# Nanobody design against the small subunit of nitrite reductase

Target, the small subunit of nitrite reductase [NAD(P)H] from Bacillota (possibly one domain of it): MLTKIQVARLDEIDRLGARTVTIGDREVAIFRLSDGTVRALENRCPHKAGRLSEGMVCGAAVHCPLHDWKIDLNSGQVREPDHGQVTVYETEIDEKDGAIYISL

Starting nanobody (VHH): QVQLVESGGGLVQAGGSLRLSCGASGTTLVIDVMGWYRQASGKQRELVASIAFFGRTEYADSVKGRFTISRDNAKNTVYLQMNSLKPEDTAVYYCKASVVRLGGNEDYWGQGTQVTVSS

This is the structural model for those sequences.
């Protein structure tokens, strides 16, 4: 059963930027794309656990800071020629106040 | 602003029971870890029990099997059921809550409630 929780507001995350939250032992990276939408992923690259929040956001992907693996922010899949998967969390934005919710 | 309000302390005979409650208010953000610490006169504050948002619990060895922590996430309230109380449990009990924030959690403390266990 997934639980929807408020973690931030839109104005707290720059476009093409990332912020993190930690809930229990889960660290989640929250990315804001150039179109203003958000994506939430496990903050751990499959390759040697690089922190994705420290990577470069390009389009709908983030480049892992350790070895430049490209992770798709919609699916969590590592793009070819590399391979792997990162957990993606559902997100919602309350349009009235900009609150960002994630489902864990 | 976040406020923690403890209740349920008091004087009880050895072997008795008490139930502590702590309600958190003043935030719409999730509270990850809630818990109870205690400080006996002349000693350092120590963890008694904690419970995470998803239910993982931790207990001090001295209270295992006698104390039970639980929480109601809808009410942002944590409870400590204290059974088989001993004089050594006498202390001020403090509620602690860790509110989730971007970049790191922020801890808040209650004012404390006295628990006195007489022999």
């Amino acid at each position: 059963m997934l639980t929807k929780i408020q973690v931030a507001r839109l104005d707290e995350i720059d476009r093409l930027g990332a912020r993190t939250v930690t809930i229990g032992d889960r660290e989640v990276a929250i990315f804001r794309l150039s179109d203003g939408t958000v994506r939430a992923l496990e903050n751990r690259c499959p390759h040697k656990a690089g922190r994705l929040s420290e990577g470069m956001v390009c389009g709908a992907a983030v480049h892992c800071p350790l070895h430049d693996w490209k992770i798709d922010l919609n699916s969590g899949q590592v793009r070819e020629p590399d391979h792997g998967q990162v957990t993606v969390y559902e997100t919602e934005i309350d349009e009235k106040d900009g609150a960002i919710y994630i489902s864990l | 602003q976040v406020q923690l309000v403890e209740s349920g302390g008091g004087l009880v005979q050895a072997g008795g029971s008490l139930r502590l409650s702590c309600g958190a208010s003043g935030t719409t953000l999730v509270i990850d870890v809630m818990g109870w610490y205690r400080q006996a006169s002349g000693k350092q504050r120590e963890l008694v029990a904690s419970i995470a948002f998803f239910g993982r619990t931790e207990y001090a060895d001295s209270v295992k099997g006698r104390f039970t922590i639980s929480r109601d996430n809808a009410k942002n309230t944590v409870y400590l059921q204290m059974n088989s109380l001993k004089p050594e449990d006498t202390a001020v009990y403090y509620c602690k809550a860790s509110v989730v924030r971007l970049g790191g959690n922020e801890d808040y403390w209650g004012q404390g409630t006295q628990v006195t266990v007489s022999s």

The site lies mostly on the target's β-strands. It takes in Thr3, Ile5 to Arg9, Arg19 to Ile23, Arg26 and Leu104, along with Glu12 in a helix and Gly24 in a loop. Numbering is sequential along each chain and follows no antibody scheme.

All three of the starting binder's CDR loops reach this surface. CDR1 meets target Ile5, Gln6, Val7, Ile23 and Gly24. CDR2 sets two phenylalanines against target Thr3, Ile5, Ile23, Arg26 and Leu104. CDR3 covers target Ala8, Glu12 and much of the stretch from Arg19 to Ile23.

All structures and binding effects here are computed predictions, not measurements, and may be mistaken. Each design makes one edit to the baseline, the best design so far, and is compared with it.

## 1. N105D

N105D, in CDR3, comes out behind in the prediction. Binder Asn105 only grazes target Thr22, and the Asp variant cannot be placed on the target with confidence. The edit adds a negative charge with little change in shape, but so faint a contact does not explain the result. Asn105 stays.

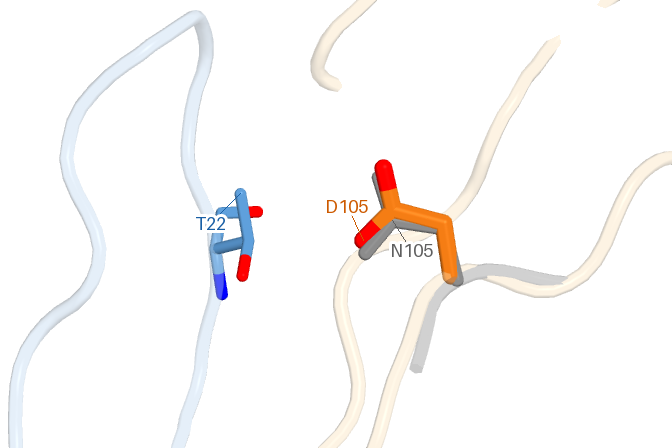
N105D near target Thr22, with the variant laid onto the baseline's pose, the old side chain in gray, the new one in orange and the target residue in blue. Only one of the repeated predictions is pictured each time, with dashes for its possible hydrogen bonds; only those that persist from model to model count as bonds in the text.

## 2. L102M

L102M, also in CDR3, is a predicted loss. Binder Leu102 rests against target Ala8, Glu12, Arg19 and Val21, whereas the Met variant has no reliable pose. Methionine is also hydrophobic, but it is longer, unbranched and more flexible, which suggests that shape matters at this patch. The edit is dropped.

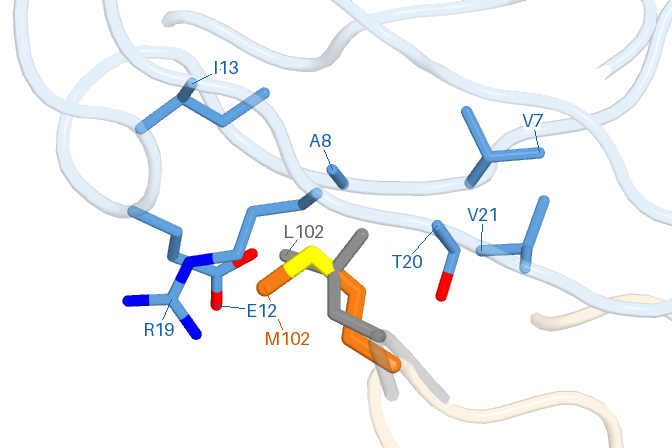
L102M among target Ala8, Glu12, Arg19 and Val21.

## 3. V100W

Predicted binding is reduced by V100W. In the baseline, Val100 of CDR3 sits on target Val21 and Ile23, a small aliphatic side chain meeting two others. With Trp, the binder's placement becomes uncertain. The indole ring may be too large for the space valine fills, and Val100 is kept.

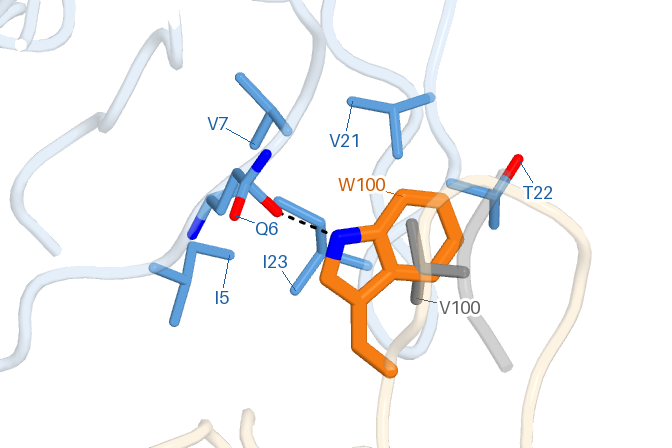
V100W with target Ile5 to Val7 and Val21 to Ile23.

## 4. V100R

V100R falls behind the baseline in the prediction. No dependable pose shows what replaces valine's contacts with target Val21 and Ile23. Arginine is long and charged, so it probably suits those nonpolar side chains poorly. Taken with the Trp result, this points to a preference for a compact hydrophobic residue.

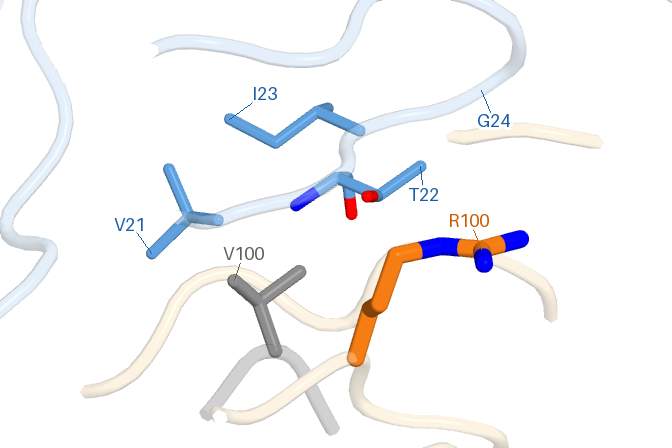
V100R laid onto the baseline's pose, beside target Val21 to Gly24.

## 5. D32L

D32L, in CDR1, gives a predicted loss. Binder Asp32 lies against target Ile23 and forms a hydrogen bond to the backbone of Gly24. Leucine is of broadly similar size, but its side chain cannot make that bond. This is a plausible cause, although the variant's own contacts are too uncertain to read. Asp32 remains.

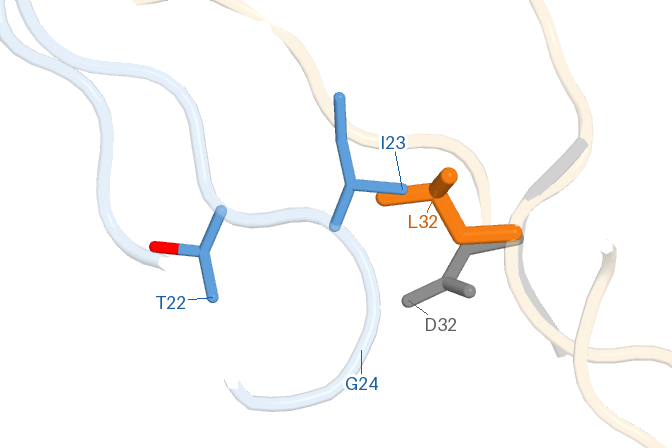
D32L laid onto the baseline's pose, with target Thr22, Ile23 and Gly24.

## 6. L102Q

With L102Q, predicted binding is reduced. Leucine's fit against target Ala8, Glu12, Arg19 and Val21 gives way to an unresolved binding mode. The two charged residues might seem to invite a polar partner. However, their carbon stems can form a nonpolar surface with Ala8 and Val21, where an amide would probably be costly to bury.

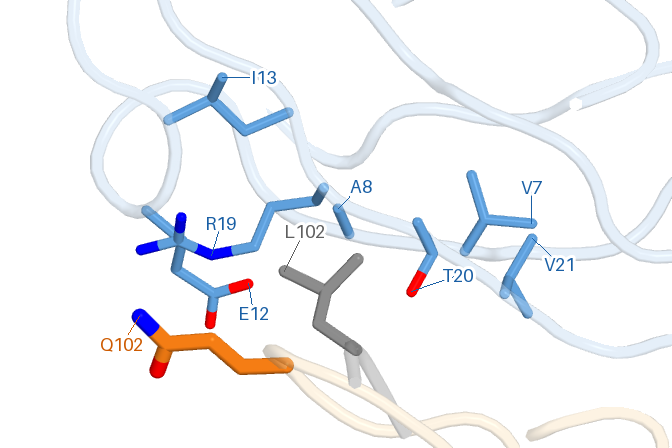
L102Q and the target patch around Ala8, Glu12, Arg19 and Val21.

## 7. L102I

L102I leaves predicted binding essentially unchanged. Binder Ile102 keeps the contacts with target Ala8, Glu12 and Arg19 but not Val21. Elsewhere, binder Phe53 loses its contacts with target Thr3 and Ile5. A second branched hydrocarbon thus appears acceptable at position 102, even with those losses. As there is no gain, the baseline retains Leu.

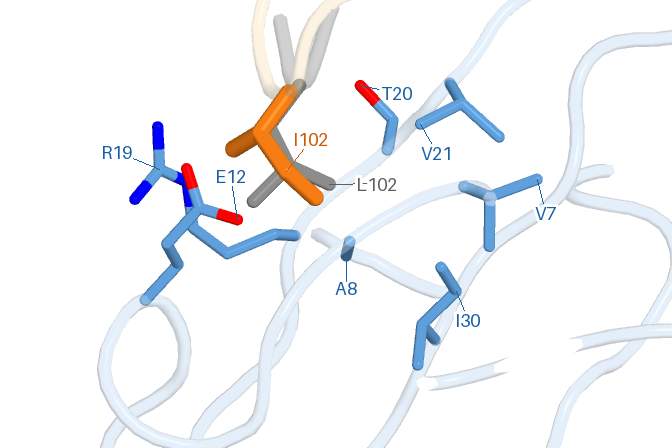
L102I with target Ala8, Glu12, Arg19, Val21 and Ile30.

## 8. L102N

L102N comes out behind in the prediction. The variant has no trustworthy pose to compare with leucine's seat on target Ala8, Glu12, Arg19 and Val21. Asparagine is branched much as leucine is, so its polarity is the likelier problem, in line with the Gln result. It is not adopted.

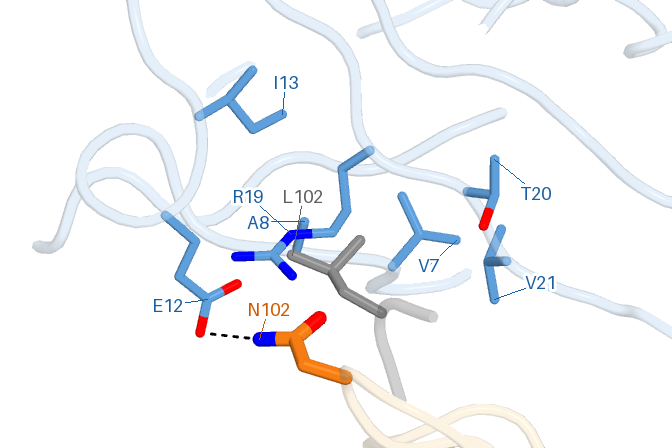
L102N beside target Ala8, Glu12, Arg19 and Val21.

## 9. N105L

The CDR3 edit N105L is a predicted loss. Where binder Asn105 brushes target Thr22, a hydrophobic side chain might have packed more closely, but the complex instead becomes uncertain. The contacts offer no clear reason. The starting design is still the baseline.

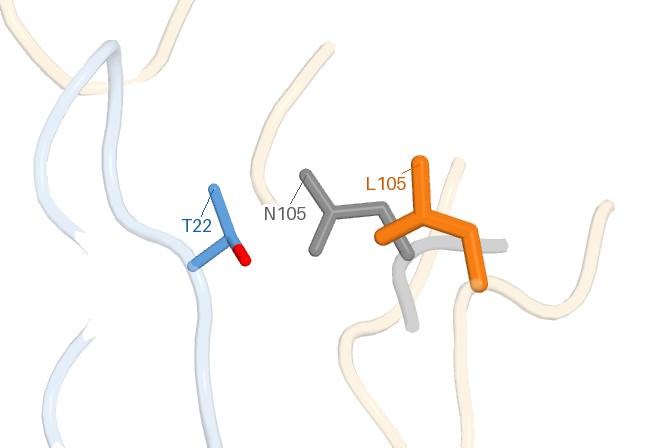
N105L next to target Thr22.

## 10. A52N

A52N, in CDR2, brings a large predicted gain. Binder Ala52 has no consistent contact with the target, and Asn52 only just reaches target Gly24. Nearby, binder Phe54 gains a contact with that same glycine, while in CDR3 Leu102 loses its contact with target Val21.

These changes are modest for so large an effect and do not fully explain it. Asparagine often steadies a loop by hydrogen bonding to nearby backbone, so it may help hold CDR2 against the target loop, though that is an inference. A52N is carried forward in the new baseline.

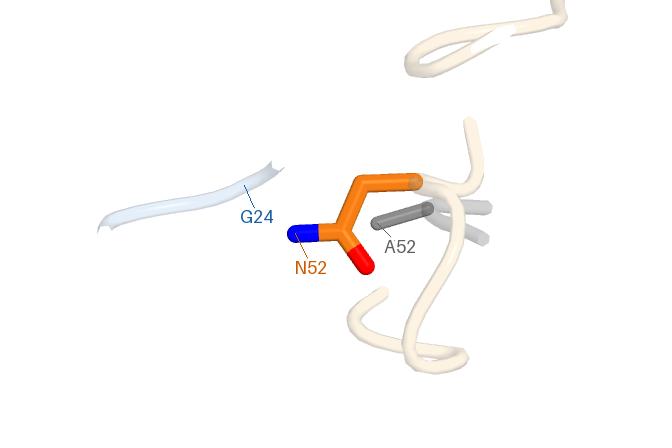
A52N next to target Gly24.

## 11. L102V

Predicted binding is improved by L102V. Binder Val102 meets target Ala8, Glu12 and Arg19, just as Leu102 does once Asn52 is present. The new contact is in CDR1, where the backbone of Val30 forms a hydrogen bond with the backbone of target Gln6.

Valine is branched and nonpolar like leucine and isoleucine, but smaller, which may let the binder settle closer to the target strand. The baseline becomes A52N/L102V.

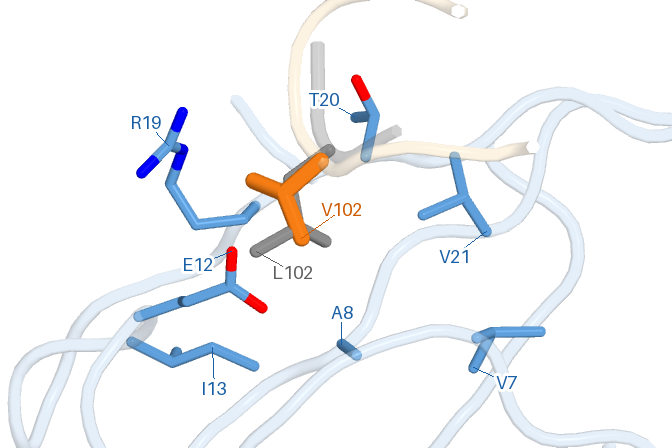
L102V among target Ala8, Glu12, Arg19 and their neighbours.

## 12. F54L

F54L, in CDR2, reduces predicted binding. Binder Phe54 spans target Ile23, Gly24, Arg26 and Leu104, while Leu54 holds only Gly24 and Arg26. Both lost partners are hydrophobic, suggesting that the broad ring covers nonpolar surface that a smaller aliphatic side chain misses. Phe54 is retained.

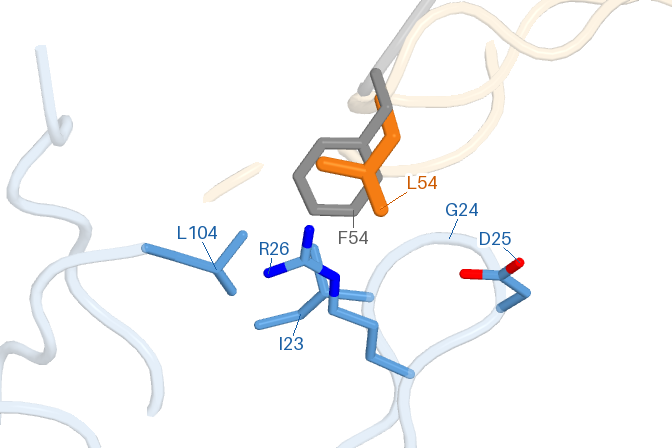
F54L with target Ile23 to Arg26 and Leu104.

## 13. D32W

D32W produces a large predicted loss. Binder Asp32 contacts target Ile23 and bonds to the Gly24 backbone, but the Trp variant finds no convincing placement. Tryptophan removes the carboxylate and adds considerable bulk beside the target loop, and either change could contribute. The baseline stands.

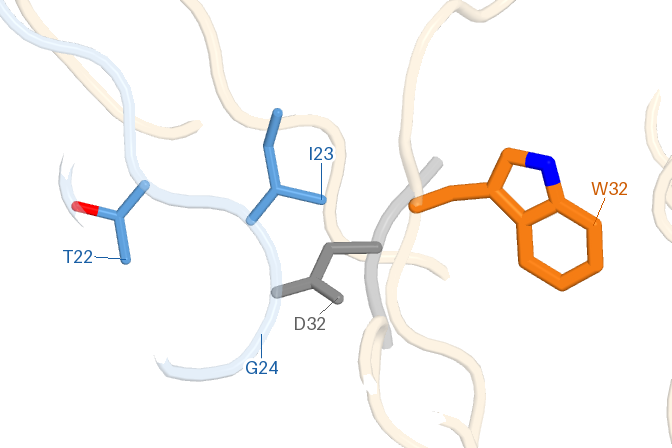
D32W laid onto the baseline's pose, near target Thr22, Ile23 and Gly24.

## 14. N105T

N105T trails the baseline in the prediction. The light contact between binder Asn105 and target Thr22 disappears, and Thr105 has no steady partner on the target. Acidic, hydrophobic and small polar replacements have now all fared worse. Asn105 may support the shape of CDR3, since its target contact seems too slight to account for the pattern.

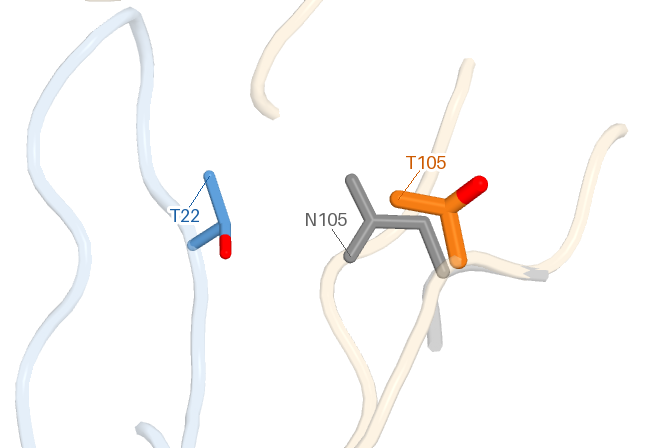
N105T and target Thr22.

## 15. D32I

D32I comes out far behind in the prediction. The variant's pose is unreliable, so there is no evidence that isoleucine makes use of the neighbouring target Ile23. Leu, Trp and Ile differ in shape, but none has a side chain that can stand in for aspartate as a hydrogen-bond acceptor. Losing the bond to target Gly24 is the simplest shared explanation, and Asp32 stays.

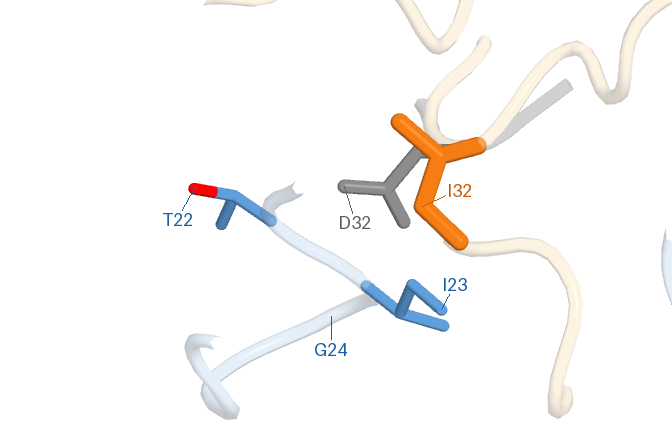
D32I beside target Thr22, Ile23 and Gly24.

## 16. L29Y

L29Y, in CDR1, is a predicted gain. Binder Leu29 touches target Gln6 and Val7, and Tyr29 extends that coverage to Ala8 and Arg9. The backbone hydrogen bond between binder Gly103 and target Thr20 is lost, but the longer, flat side chain appears to more than compensate by lying along the strand. The baseline is now L29Y/A52N/L102V.

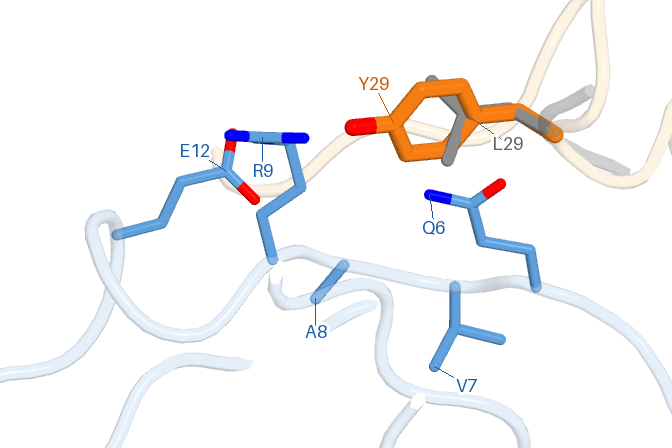
L29Y with target Gln6 to Arg9 and Glu12.

## 17. Y29F

Y29F comes out about level in the prediction. Binder Phe29 covers the same target residues as Tyr29, from Gln6 to Arg9. Removing the hydroxyl makes little difference, so the advantage over leucine probably comes from the aromatic ring. The baseline keeps Tyr29.

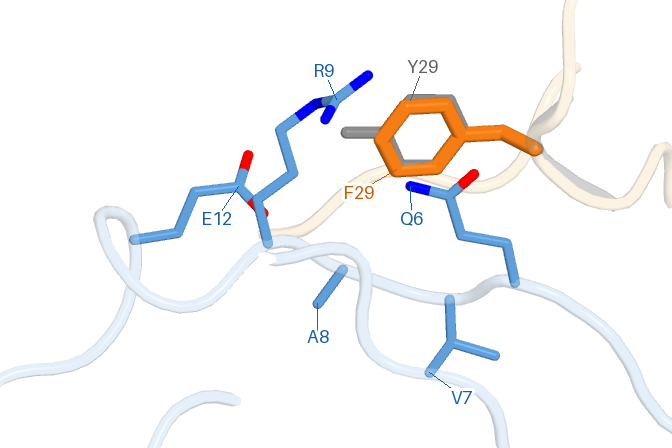
Y29F alongside target Gln6 to Arg9 and Glu12.

## 18. F54I

F54I results in a predicted loss. Binder Ile54 touches target Gly24 and Asp25, giving up phenylalanine's contacts with Ile23, Arg26 and Leu104. Binder Asn52 sits more firmly against target Gly24, but this does not make up the difference. As with leucine, the aliphatic side chain seems to lack the ring's reach, and the edit is dropped.

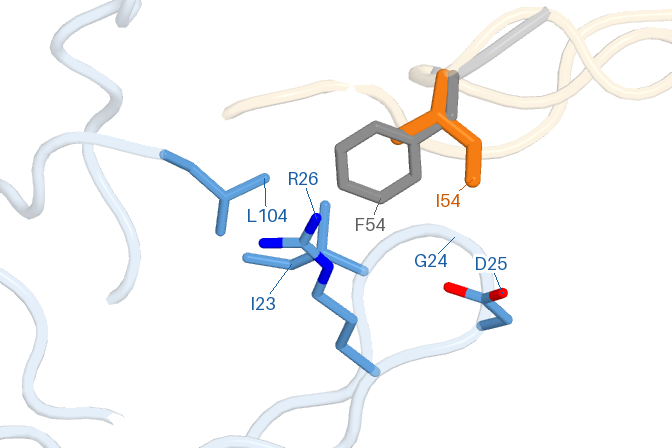
F54I with target Ile23 to Arg26 and Leu104.

## The final design

The best design is L29Y/A52N/L102V, which comes out far ahead of the start in the prediction.

Final sequence: QVQLVESGGGLVQAGGSLRLSCGASGTTYVIDVMGWYRQASGKQRELVASINFFGRTEYADSVKGRFTISRDNAKNTVYLQMNSLKPEDTAVYYCKASVVRVGGNEDYWGQGTQVTVSS

Its interface is modelled with confidence. In it, binder Arg101 forms a salt bridge with target Glu12, and binder Phe53 lies against target Ile5 and Ile23. Neither the salt bridge nor Phe53's contact with Ile23 can be traced to a particular edit.

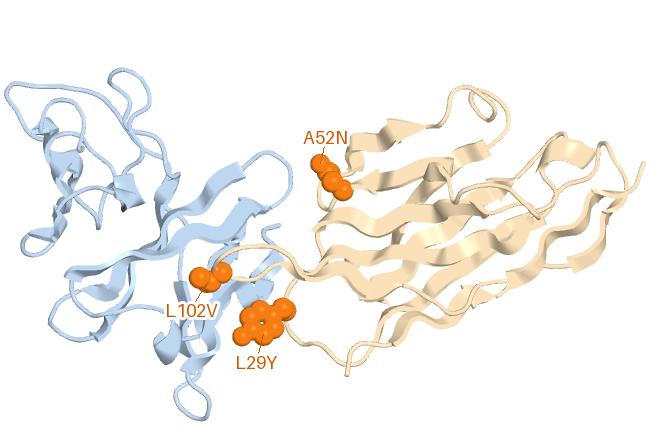
The whole final complex, with the target in pale blue, the binder in pale orange and the side chains changed by L29Y/A52N/L102V as orange spheres.

## What this target wants from a binder

Along the target strand from Ile5 to Arg9, the predictions favor an aromatic ring at binder position 29, with Tyr and Phe doing about equally well. Binder Thr28 and the backbone of Val30 add hydrogen bonds to target Gln6, although neither position is varied here.

Around target Gly24, they favor a mix of polar and aromatic side chains. Binder Asp32 bonds to the target backbone, Asn52 gives the largest predicted gain despite little direct contact, and Phe54 reaches across to target Ile23, Arg26 and Leu104. Hydrophobic replacements at 32 and aliphatic ones at 54 are best avoided.

In CDR3, they favor small, branched hydrophobic residues: Val100 on target Val21 and Ile23, and Val102 on target Ala8, Glu12 and Arg19. Predicted binding falls with Trp or Arg at 100, and with Met or an amide at 102. Binder Asn105 is also worth keeping, since every replacement tried is a predicted loss even though it hardly meets the target.